A minibinder against a bacterial DUF192 domain-containing protein

The surface that the binder covers on this bacterial DUF192 domain-containing protein is built mostly of loops, with a stretch of helix and two strand residues alongside. It offers both backbone groups for hydrogen bonding and aromatic and aliphatic side chains for packing.

Target sequence, possibly one domain of the protein: MIAKIGDSIIANNVKIASTTIDRMIGLMFKEKMVGFDALLIEPCNSIHTFFMCYAIDVVFLNKNYEVVKIIRNMKPWRLSAIYFRATKVLELQAGTLPENVSKGDKLVMHV

Starting binder, 64 residues: EDFGLIAVAKAEKKNPAKGRRAAELARRIHALAANGDMNDPEYRRETRSLFLEVLRIVREVENQ

Backbone model:
């Protein structure tokens, strides 16, 4: 699954985390993402980085895939605020979210 | 990763006693995150223990 904003590719291989376990554990204890370059967590309106081995770029999205909040370079062992407008979160390896992505942009998912 | 607050709220609605316990643990994690030294092994160990317990409770209630 590919994630885009306009014609810009955000991620080439998005993994989806939907079950309670997959969402809450996600990327914990892993030294890197293997086989995917972003994790889409749904439903989610607050995230943690407990037991993460690396920093991540974080994109909070509403029900329409519009960007609500961006946290770049979120370090391990942190807890975000609660973003009540968000229903999903895209996580990428830190530094991989294009710098021109901003609040209000619309993310589109392609198979 | 999902902190699990939506799942905790659902658990509290379905099983108030267990859900309130999970919510209490989530508040303790928040307090640790606000005051904790991320390099302190005791902070990391306690946060891990509390978070895994929240996950355990939420899963238990979901499977009822």

The binder's first three residues form backbone hydrogen bonds with target H48, R23 and S46. Its three helices cover the surroundings, including target I21, M24, F50, W77 and L79. All structures and binding effects described here come from a model, and none has been measured. Each mutant is made from the reference, the best design so far, and compared with it.

The swap A33I gives a much lower predicted affinity. Binder A33, in the second helix, rests against target L79, and with isoleucine the binder cannot be placed reliably. The spot probably lacks room for a branched side chain.

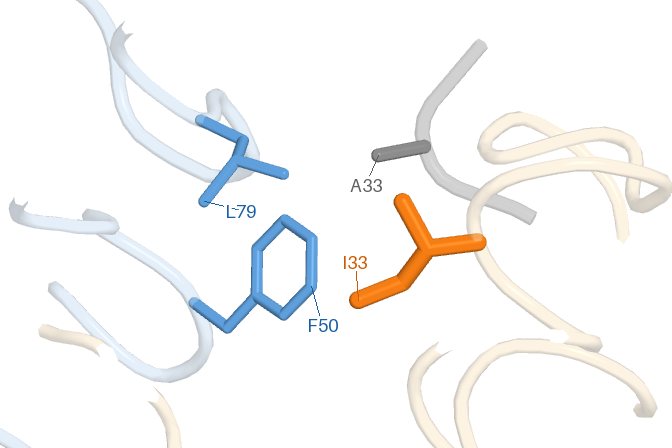
A33I near target F50 and L79, with the old side chain gray, the new one orange and target residues blue. The close-ups each come from a single predicted structure, whose polar contacts are dashed; the text goes by what most predictions agree on, which may be fewer bonds.

With D2W, predicted affinity is lower. Binder D2, in the N-terminal loop, forms a salt bridge with target R23 and touches M24 and C44. Tryptophan replaces a compact acid with a bulky neutral ring, a plausible mismatch, though its binding mode is uncertain.

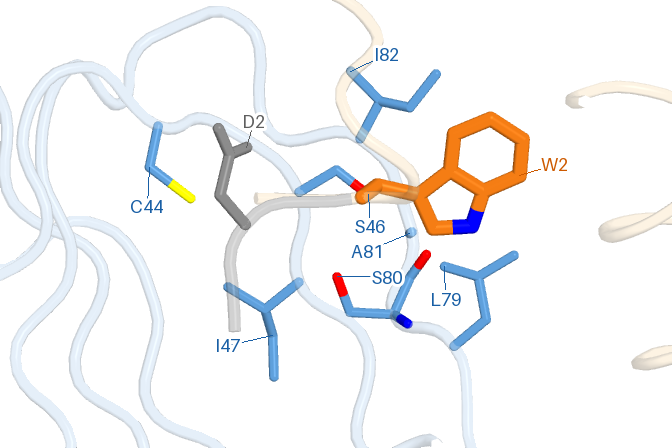
D2W laid onto the reference pose, with target C44, S46, I47 and L79.

Y43W also lowers predicted affinity. Binder Y43, in the third helix, only grazes target F50 and W77. The larger ring yields no dependable structure of the complex, and such light contacts do not explain the loss.

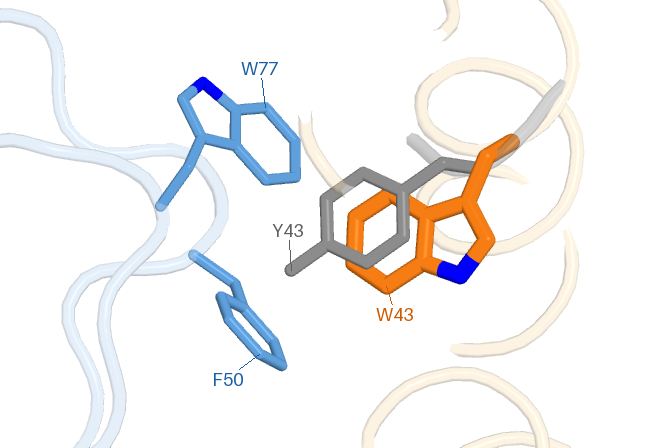
Y43W beside target F50 and W77.

For D2Y, predicted affinity is lower than the reference's. Tyrosine cannot reproduce the aspartate's charge pairing with target R23, and the model settles on no clear arrangement. As with tryptophan, either size or charge could be responsible.

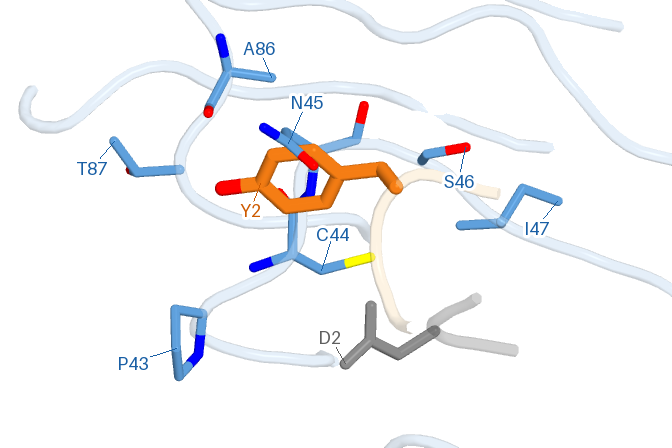
D2Y laid onto the reference pose, with target P43, C44, N45 and S46.

The F3E mutant has a far lower predicted affinity. Binder F3 lies against target S46, I47, F50 and L79, a largely nonpolar patch. The mutant's placement is unresolved, but burying a carboxylate there would be expected to carry a heavy desolvation cost.

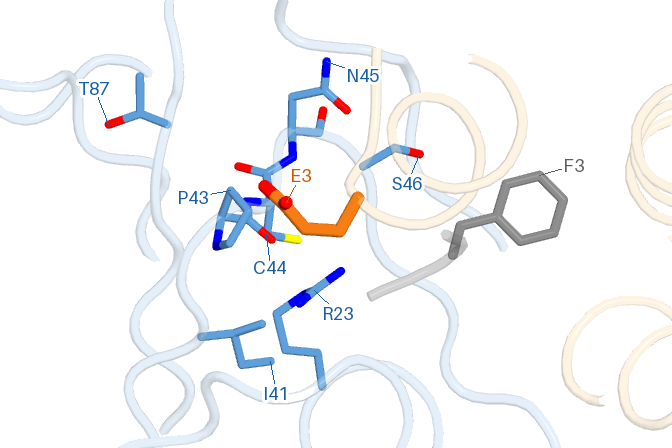
F3E laid onto the reference pose, with target R23, C44, N45 and S46.

E1S raises predicted affinity, and this mutant becomes the reference. Binder E1 touches target I25, G26, L27, H48 and M52, but holds its negative charge near target E91. Serine keeps the hydrogen bonds to target L27, H48 and E91 and adds one to the I25 backbone. The backbone of binder D2 also gains a bond to target H48, while binder T47 loses contact with target W77. Relief of repulsion and a closer polar fit seem to outweigh the lost packing.

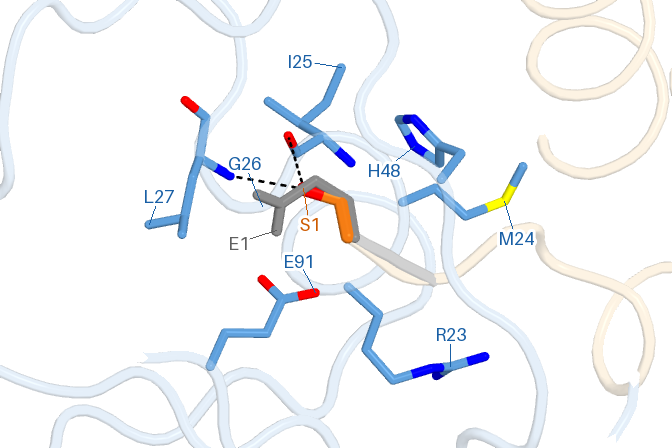
E1S among target I25, L27, H48 and E91.

Predicted affinity is much lower with S1M. Methionine touches more of the target, including M24, T49 and M52, but gives up serine's hydrogen bonds to the target backbone at I25 and L27. Since methionine is neutral too, the site appears to reward a small polar group beyond the mere absence of charge.

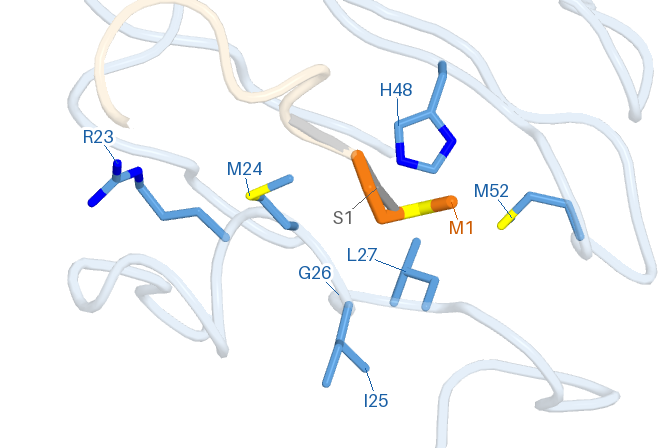
S1M among target I25, L27, H48 and M52.

The binder swap F51Y leaves predicted affinity about the same and is not carried forward. This third-helix phenylalanine sits against target M24, M28, H48 and F50. Tyrosine adds hydrogen bonds to target H48 and the M24 backbone but loses the M28 contact. The new bonds may only repay the cost of taking a hydroxyl out of water.

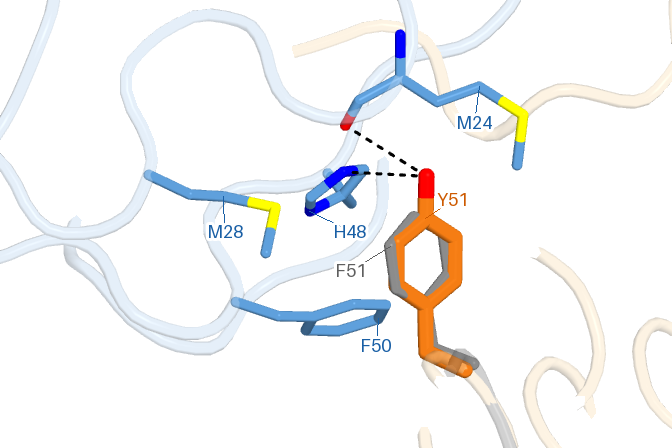
Binder F51Y with target M24, M28, H48 and F50.

D2L brings a far lower predicted affinity. Leucine branches as aspartate does, but offers target R23 no charge partner, and no trustworthy pose emerges. Hydrophobicity seems a poor substitute for the small acid.

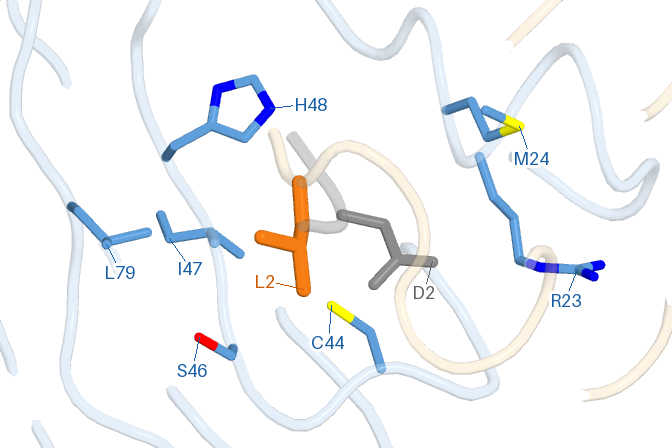
D2L with target R23, M24, C44 and H48.

With D2E, predicted affinity comes out lower. Glutamate retains the salt bridge to target R23, yet loses the contact with target M24 and the backbone hydrogen bond to H48. Charge alone is apparently insufficient, and the extra methylene may displace the binder's loop.

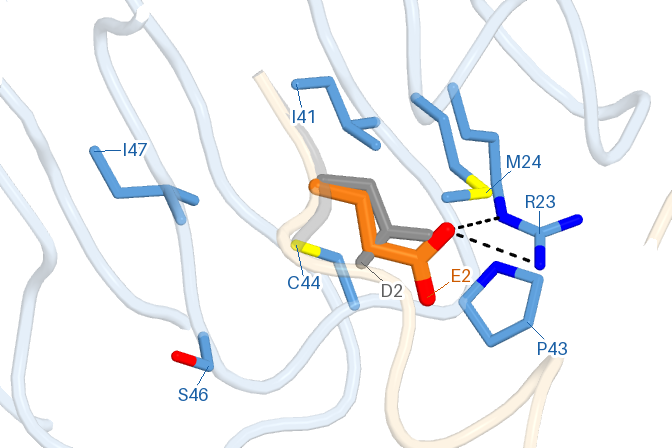
D2E with target R23, M24, I41 and C44.

The swap R44G lowers predicted affinity. Binder R44, in the third helix, leans on target W77, whereas glycine makes no lasting contact. Binder F3 also loses its contact with target F50. Lost packing is a likely cause, perhaps compounded by glycine's tendency to loosen a helix.

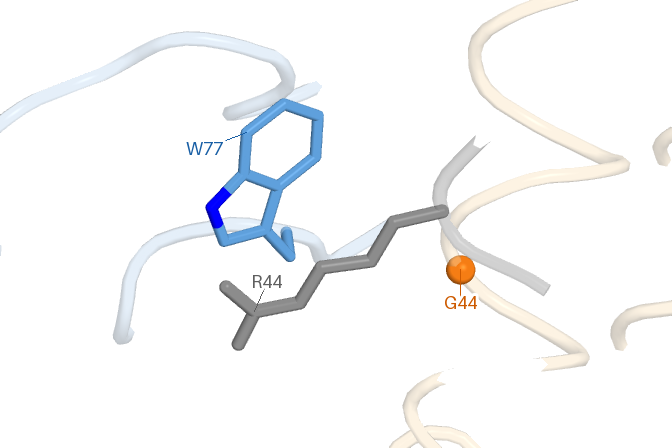
R44G beside target W77.

For D2N, predicted affinity is much lower. Asparagine is nearly the size of aspartate but cannot form its salt bridge with target R23, and the bound arrangement becomes uncertain. Read alongside D2E, this suggests that both the carboxylate and its short reach matter.

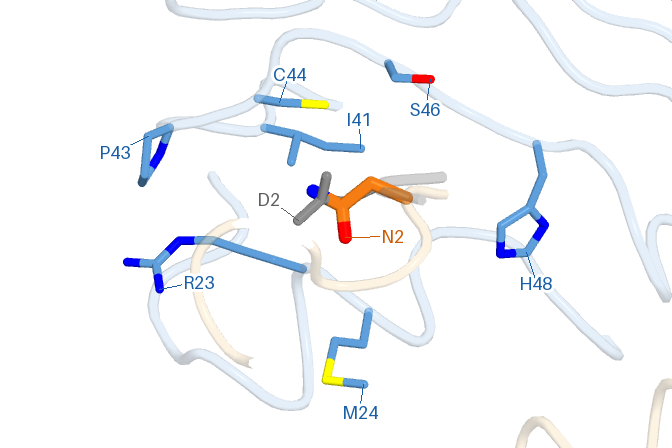
D2N with target R23, M24, C44 and H48.

M38P has a higher predicted affinity and joins S1 in the reference. Binder M38, in the loop between the second and third helices, touches target W77 and R78, while proline touches only R78. The contacts do not account for the gain; proline may stiffen the loop in a shape suited to binding.

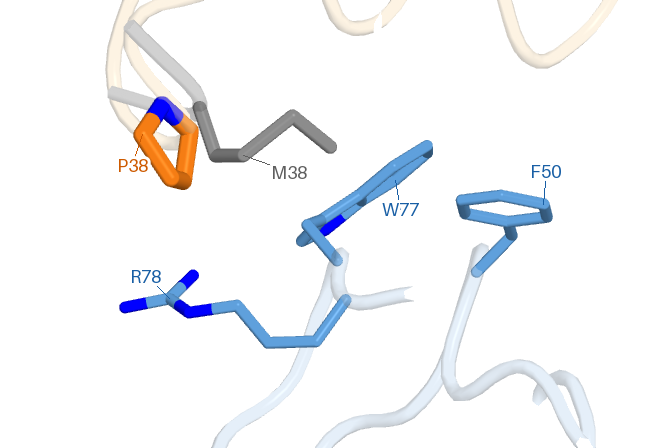
M38P near target F50, W77 and R78.

Predicted affinity is essentially unchanged by I6V, so isoleucine stays. Binder I6, in the first helix, meets target P43, C44 and N45, and the shorter valine reaches only P43. The other contacts seem to contribute little.

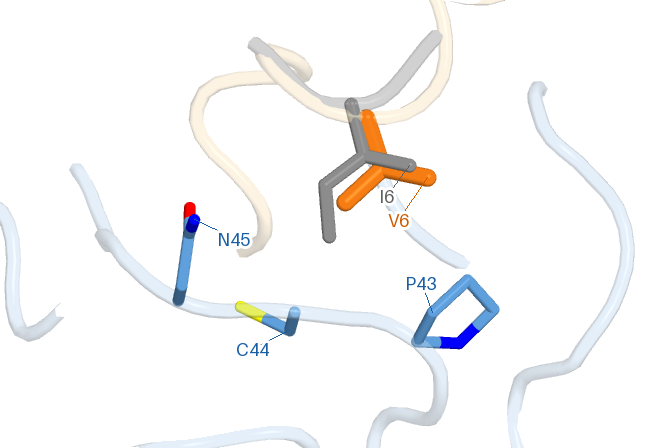
I6V beside target P43, C44 and N45.

F3R sends predicted affinity far lower. Arginine preserves phenylalanine's contacts with target S46, I47 and L79, and adds a contact with H48 and a hydrogen bond to the S80 backbone. Elsewhere, binder L52 loses contact with target F51. As with glutamate at this position, the likely difficulty is a charge in a nonpolar site.

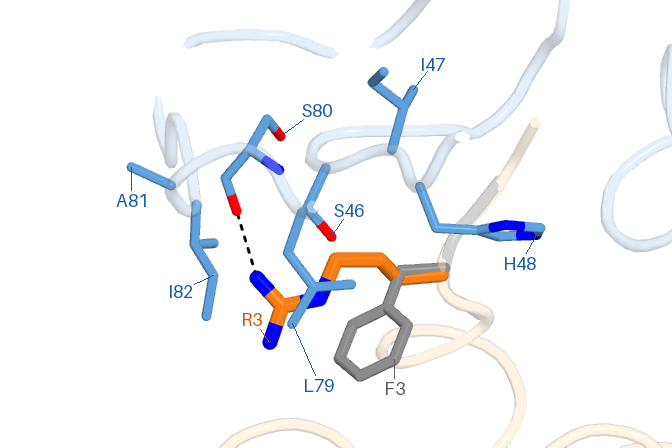
F3R among target S46, I47, L79 and S80.

D2E, now made in the reference that carries P38, gives a much lower predicted affinity. This time the salt bridge to target R23 and the bond to H48 both survive, but the M24 contact is again lost. Binder F3 also parts from target I47, and binder I6 from target N45, suggesting that the longer acid disturbs its neighbours.

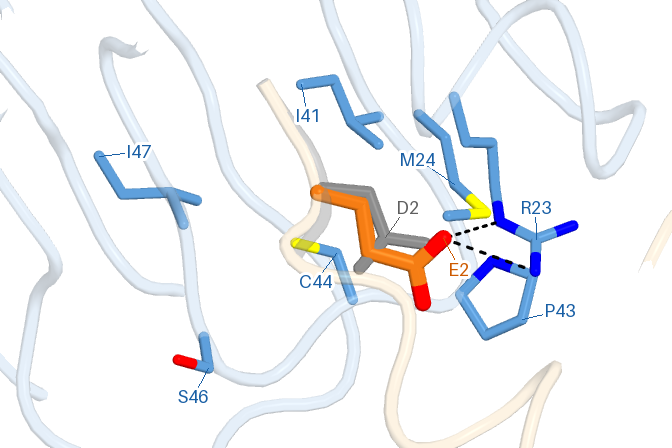
D2E with target R23, M24, C44 and I47.

With R48G, predicted affinity is much higher, and the swap is kept. Binder R48, in the third helix, lies against target F51, whereas glycine only brushes target F51 and W77. New contacts appear elsewhere: binder D2 with target I41, binder P38 with target W77, and binder V58 with target M24. Removing the long side chain may let the binder settle more closely. Binder D2 loses its salt bridge to target R23, so that pairing is probably not the whole reason aspartate is preferred.

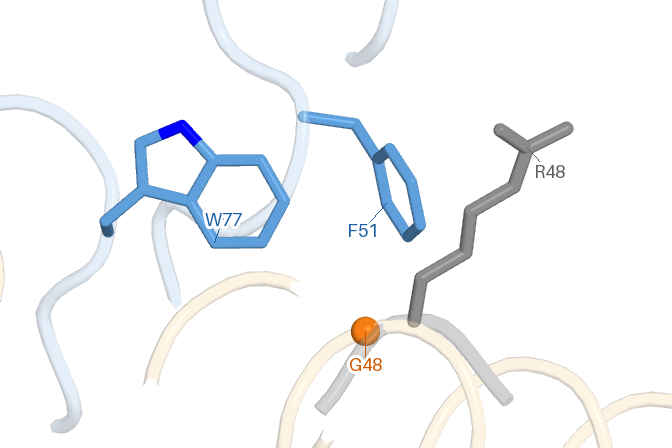
R48G near target F51 and W77.

The best design overall carries E1S, M38P and R48G. Its predicted affinity is far higher than that of the start, and its interface is modelled with confidence.

Final sequence: SDFGLIAVAKAEKKNPAKGRRAAELARRIHALAANGDPNDPEYRRETGSLFLEVLRIVREVENQ

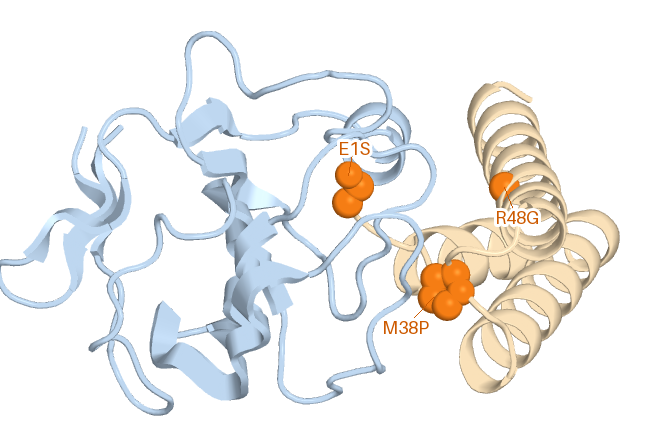
The final complex, with the target pale blue, the binder pale orange and side chains that differ from the start as orange spheres.

On this target, the predictions favor a closely fitted N-terminal loop anchored by backbone hydrogen bonds. Binder position 1 does best with a small hydrogen-bonding serine, ahead of glutamate or methionine. Position 2 prefers aspartate to every alternative tried, even glutamate and asparagine. Position 3 prefers phenylalanine, against target I47 and L79, to a charge of either sign.

Around this anchor, the predictions favor a small alanine at binder position 33, proline at 38, arginine at 44 and glycine at 48. Tyrosine is preferred to tryptophan at 43, where it bonds to the backbone of target W77 in the final model. Binder position 51 accepts phenylalanine or tyrosine, and position 6 isoleucine or valine. The changes to avoid are added bulk at binder positions 1, 2, 33 and 43, charge at 3, loss of the acid at 2, and removal of the side chain at 44.